# Substitutions at the interface of a nanobody with a Pseudomonas DUF3077 protein

The target is a DUF3077 domain-containing protein from an unclassified Pseudomonas, and the sequence may represent one domain of it. The site is mostly helical, with a few loop residues.

Target sequence: MSDISELETAGVTSFARCGDGEHRLFSINPHIPANVALEYASMLQNCASQLMLDAAMGEGERHIAWAAFYMGEMAAAIVDDVSIRNPSLP

Starting nanobody (VHH, 113 residues): QVQLQESGGGLVQAGGSLRLSCAASGNIYSIGLIGWYRQAPGKEREFVAAIAINGTPVYADSVKGRFTISRDNAKNTVYLQMNSLKPEDTAVYYCASLLDSYWGQGTQVTVSS

All structures and binding changes described here are computed predictions, not measurements. Numbering is sequential along each chain and follows no antibody scheme. Each round modifies the parent, the best design so far, and every substitution is in the binder.

## CDR1 and CDR2 contacts

Round 1 tests Y29F/A52I. Binder Y29, in CDR1, rests against target W66, and binder A52, in CDR2, against target M52. The pair sharply lowers predicted affinity and is discarded. No reliable bound arrangement emerges, so contacts cannot explain the loss or assign it to either substitution.

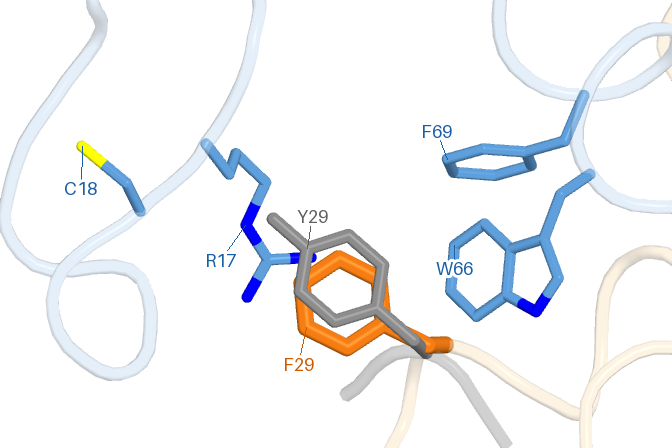
Y29F near target R17, W66 and F69, with the old side chain gray, the new one orange and target residues blue. These views use one predicted model apiece and draw its polar contacts as dashes; a bond that most other predictions lack is treated as absent in the text.

Round 2 tests N54S/T56L in CDR2, where N54 grazes target Q45, G72 and A76, and T56 grazes target Q45, S49 and M52. In predicted binding, the variant is improved, and it becomes the parent. S54 makes no consistent contact, whereas L56 lies against target A48 and M52. Added hydrophobic burial by leucine is a plausible cause, although the substitutions are not tested separately.

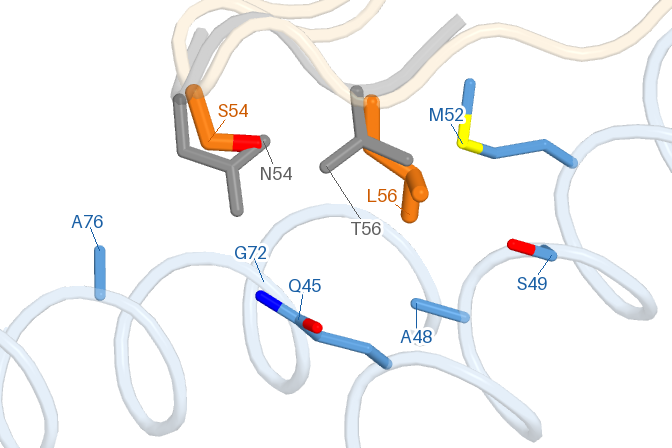
N54S/T56L with target Q45, A48, S49, M52, G72 and A76.

Round 3 tests I28L, at a CDR1 residue that leans on target R17. Binding is predicted to be about unchanged, and the parent is retained. Leucine also meets R17, suggesting that either isomer can supply this contact.

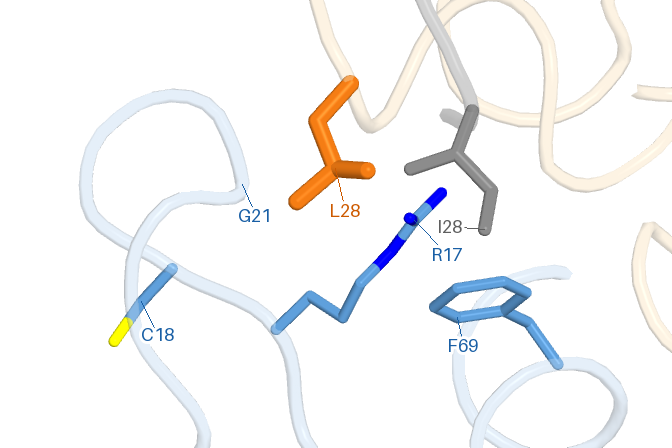
I28L beside target R17, C18, G21 and F69.

## CDR2 and CDR3 contacts

Round 4 tests I53T/D100H. Binder I53, in CDR2, brushes target F69, and binder D100, in CDR3, only just reaches target R62. The computed affinity trails that of the parent by a wide margin, and the pair is dropped. The variant cannot be placed with confidence, and the faint original contacts do not explain so large a loss.

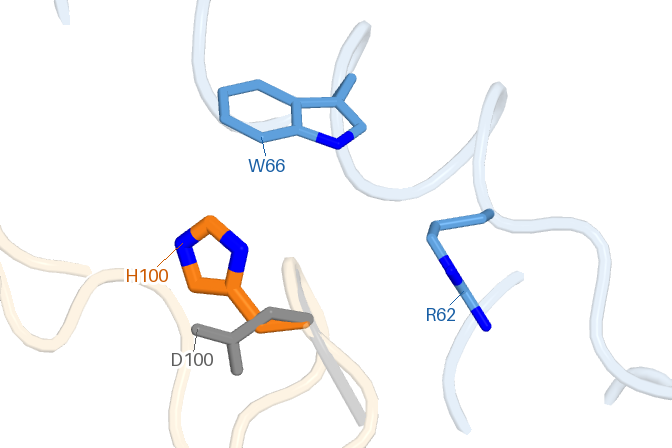
D100H with target R62 and W66.

Round 5 tests V58W, replacing a CDR2 valine seated against target S49, M52 and L53. The modelled association seems to deteriorate severely, so valine stays. There is no dependable complex to inspect, but the indole is probably too large for a space that valine already fills.

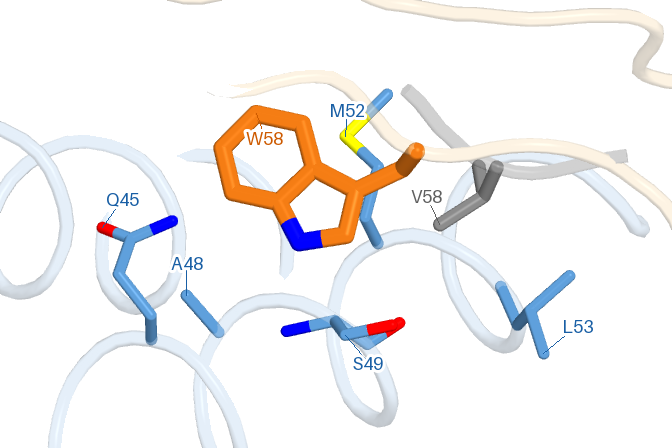
V58W among target Q45, A48, S49, M52 and L53.

Round 6 tests D100G, removing the side chain that skims target R62. The predicted hold on the target loosens, and D100 is kept. Glycine has no persistent contact. Aspartate may offer longer-range attraction to the arginine, or glycine may leave CDR3 too flexible.

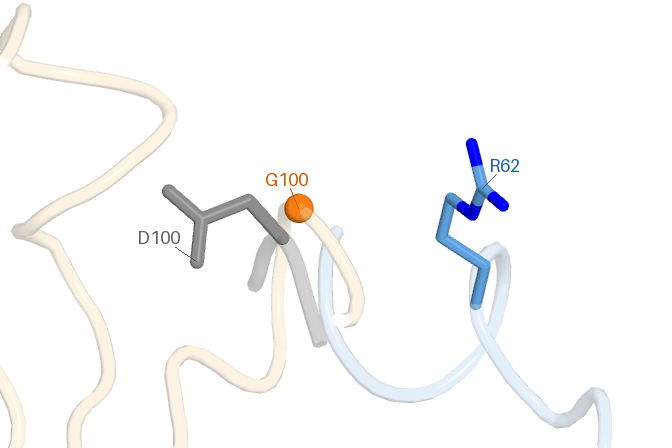
D100G beside target R62.

Round 7 tests I51A/L99N. Binder I51, in CDR2, has marginal contact with target M52. Binder L99, in CDR3, lies against target A65, W66 and F69 and forms a backbone hydrogen bond to R62. The pair lowers predicted affinity and is not carried forward.

A51 remains marginal. N99 makes backbone hydrogen bonds to R62 and W66 and bonds to the backbone of A65, but retains packing only with W66. Elsewhere, binder Y29 trades target W66 for R17, while binder I28 and Y37 lose their packing against target R17 and A56, respectively. The added hydrogen bonds apparently fail to repay the lost nonpolar contact, though I51A may also unsettle CDR2.

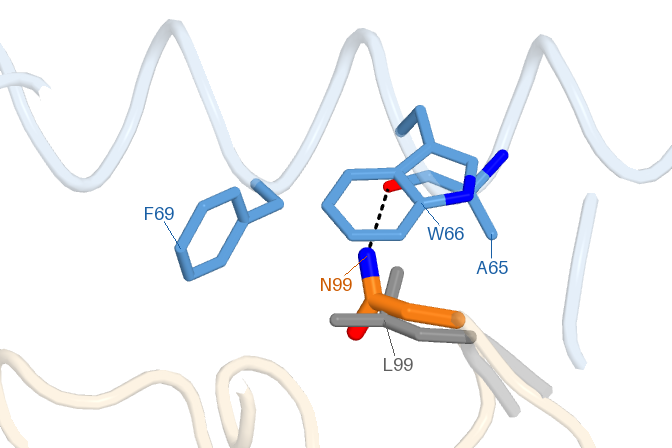
L99N with target A65, W66 and F69.

## The surface around target A65 and F69

Round 8 tests L33E/D100S. Binder L33, in CDR1, sits against target M52 and A65, while binder D100 lightly touches target R62. Predicted binding is greatly impaired, and the parent stands. No trustworthy binding mode is found. Burying a carboxylate against nonpolar residues is likely costly, but the loss of D100 could contribute too.

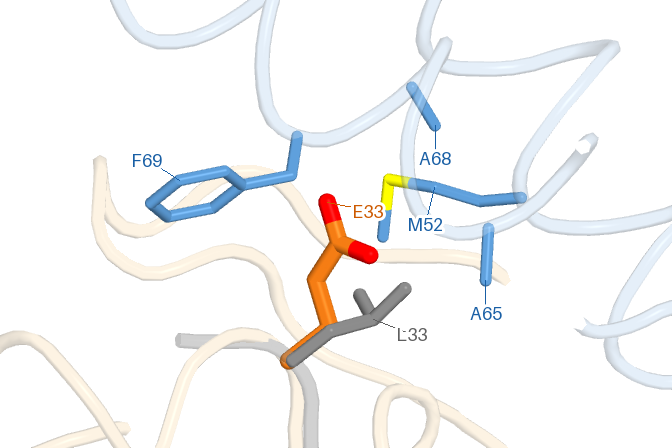
L33E superimposed on the parent's pose, with target M52, A65, A68 and F69.

Round 9 tests Y29F/I53E. In the parent, Y29 contacts target W66 and F69 and hydrogen-bonds to the backbone of target R17, while I53 grazes F69. Binding is predicted to be improved, making this variant the new parent. F29 gives up the hydrogen bond but keeps both aromatic partners, and E53 forms a salt bridge with R17. The charge pair is a reasonable explanation, although neither substitution is isolated.

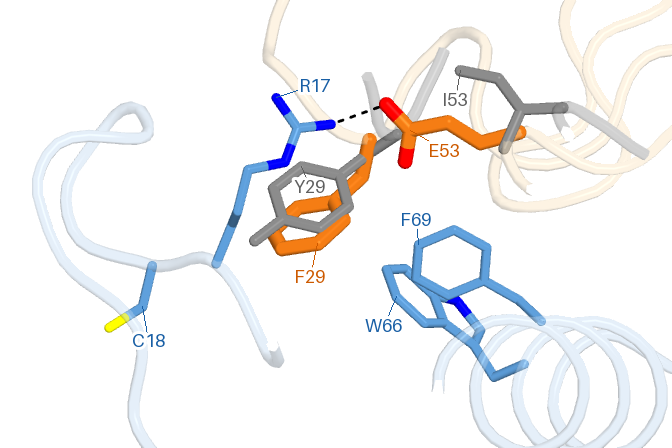
Y29F/I53E with target R17, C18, W66 and F69.

Round 10 tests L99F. The leucine touches target A65, W66 and F69, with a backbone hydrogen bond to W66. The expected affinity trails that of the parent, so leucine remains. F99 keeps the same packing partners, but its backbone bonds to target R62 instead. Binder L33 gains contact with F69, and binder S101 loses its hydrogen bond to R62. The larger ring may fit only by displacing CDR3.

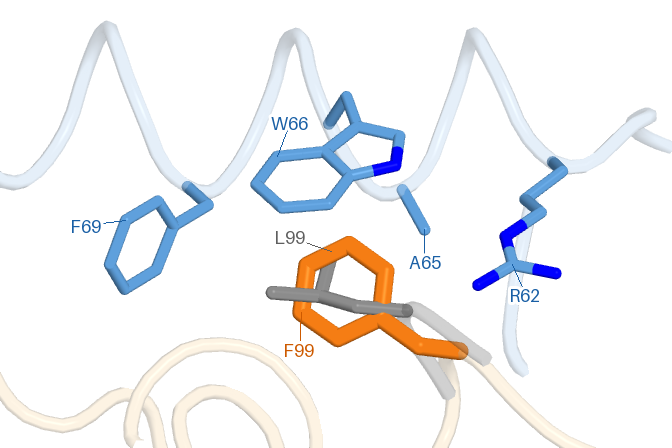
L99F among target R62, A65, W66 and F69.

Round 11 tests L33N, at the leucine that meets target M52 and A65. The modelled association seems to deteriorate markedly, and the substitution is rejected. The bound geometry is uncertain. Because asparagine is close to leucine in size, its polarity is the likelier problem on this nonpolar patch.

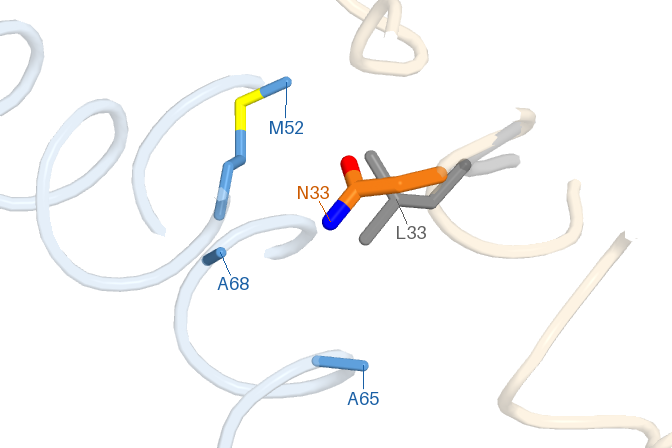
L33N overlaid on the parent's pose, with target M52, A65 and A68.

Round 12 tests L33F, at the same contact with target M52 and A65. The predicted hold is essentially unchanged, and the parent keeps leucine. F33 preserves both contacts and also reaches target A55. The position appears to accept a larger hydrophobic group without benefiting from it.

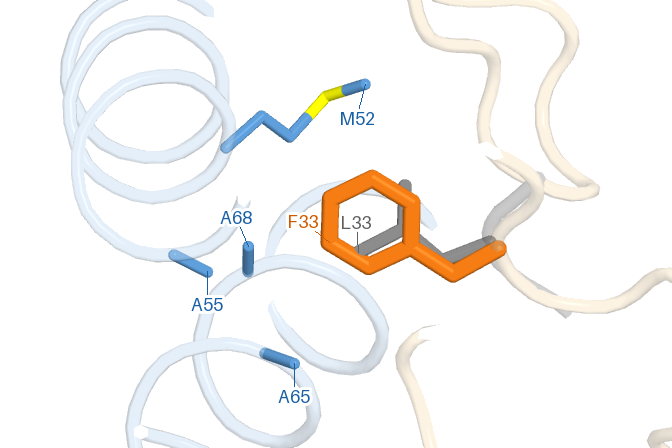
L33F with target M52, A55, A65 and A68.

## The CDRs along target M52 to W66

Round 13 tests S54F/L98R. Binder S54 skims target G72 and A76, and binder L98, in CDR3, rests on target A56. The pair greatly lowers predicted affinity and is set aside. No reliable complex results. Arginine may bring charge into a nonpolar contact, or phenylalanine may crowd the target helix.

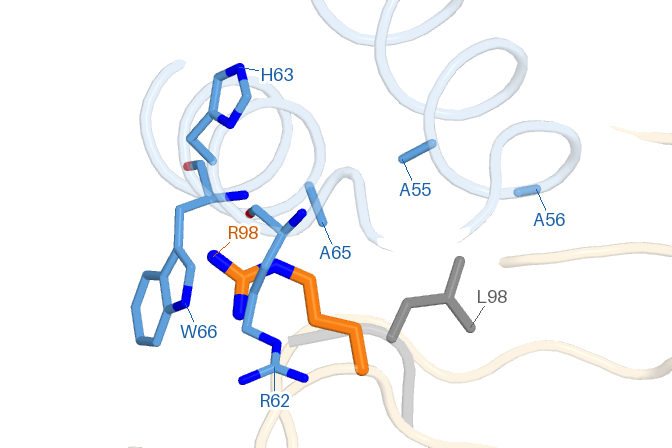
L98R placed on the parent's pose, with target A55, A56, R62, H63, A65 and W66.

Round 14 tests L99E/D100E. Binder L99 contacts target A65, W66 and F69 and bonds through its backbone to W66, while binder D100 brushes target R62. Computed binding is severely impaired, and neither substitution is kept. E99 still meets A65 and W66 but loses F69 and the hydrogen bond, and E100 lies against W66. Binder F29 loses both aromatic partners, and binder L56 loses target A48. Carboxylates on the aromatic patch plausibly disturb packing well beyond CDR3.

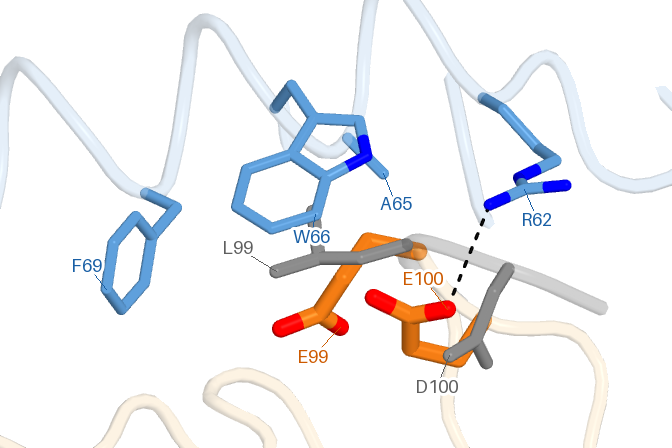
L99E/D100E with target R62, A65, W66 and F69.

Round 15 tests L33I/V58L. Binder L33 touches target M52 and A65, and binder V58 touches target S49, M52 and L53. Binding is predicted to be much weakened relative to the parent, which is retained. The variant has no well-defined placement. Both side chains stay hydrophobic, so shape is the probable issue, through altered branching at 33, extra length at 58, or both.

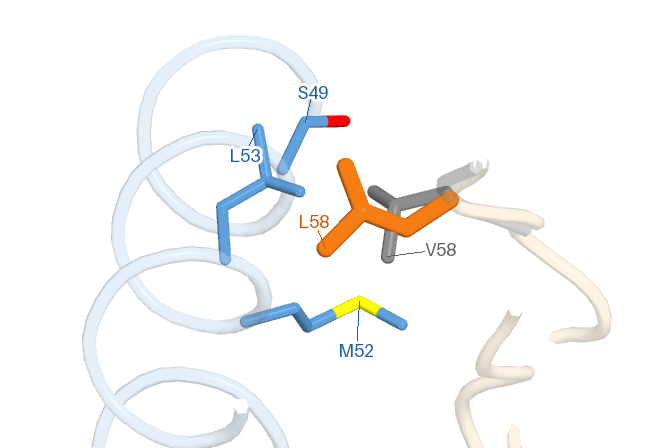
V58L superimposed on the parent's pose, with target S49, M52 and L53.

Round 16 tests L98F/S101F in CDR3, where L98 contacts target A56 and S101 hydrogen-bonds to target R62. The predicted affinity falls far below that of the parent, and the pair is discarded. New contacts cannot be assigned reliably. Two added rings may overcrowd the loop, and phenylalanine lacks the serine hydroxyl.

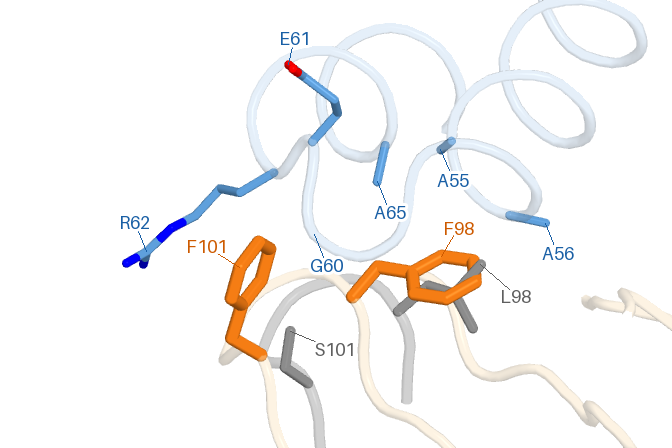
L98F/S101F with target A55, A56, G60, E61, R62 and A65.

Round 17 tests A52I alone, at the alanine that rests on target M52. The modelled association seems to improve, and the variant becomes the parent. I52 keeps M52 and extends to target G72, although binder S101 loses its hydrogen bond to target R62. Isoleucine probably fills space that alanine leaves open.

This design contains both substitutions that fare so poorly in round 1. Their effect therefore appears to depend on the neighbouring CDR2 changes at 53, 54 and 56, though the contacts do not show how.

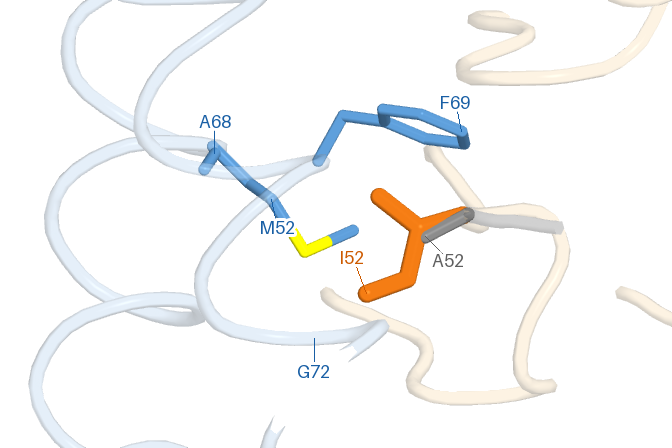
A52I with target M52, A68, F69 and G72.

## The complete interface

The best design overall is Y29F/A52I/I53E/N54S/T56L. Its predicted binding is far better than that of the starting nanobody, and its interface is modelled with moderate confidence.

Final sequence: QVQLQESGGGLVQAGGSLRLSCAASGNIFSIGLIGWYRQAPGKEREFVAAIIESGLPVYADSVKGRFTISRDNAKNTVYLQMNSLKPEDTAVYYCASLLDSYWGQGTQVTVSS

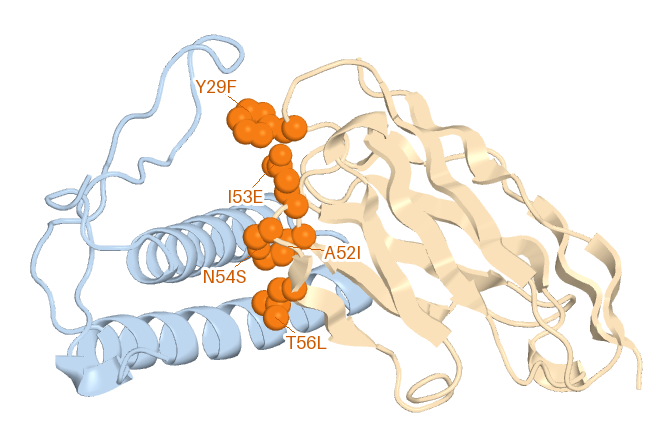
The whole final complex, with the target pale blue, the binder pale orange and side chains that differ from the start as orange spheres.

The predictions favor closely fitted hydrophobic side chains along the target's helical surface. Binder L33, I52, L56 and V58 surround target M52, while binder F29 and L99 cover target W66 and F69. Binder L98 and the framework residues Y37 and F47 meet target A56, although the framework positions are never varied. Position 33 accepts leucine or phenylalanine, and position 28 isoleucine or leucine. Among the residues tried, valine fares best at 58 and leucine at 99.

Charge is favored near a complementary partner, with binder E53 pairing with target R17 and binder D100 worth retaining near target R62. The predictions argue against polar residues at 33 and aromatic bulk at 58 or 99. Less directly, from paired substitutions, they also disfavor polar residues at 99 and charged or bulky ones at 98. These preferences can depend on neighbouring residues, so a substitution rejected in one parent may merit another test in a later one.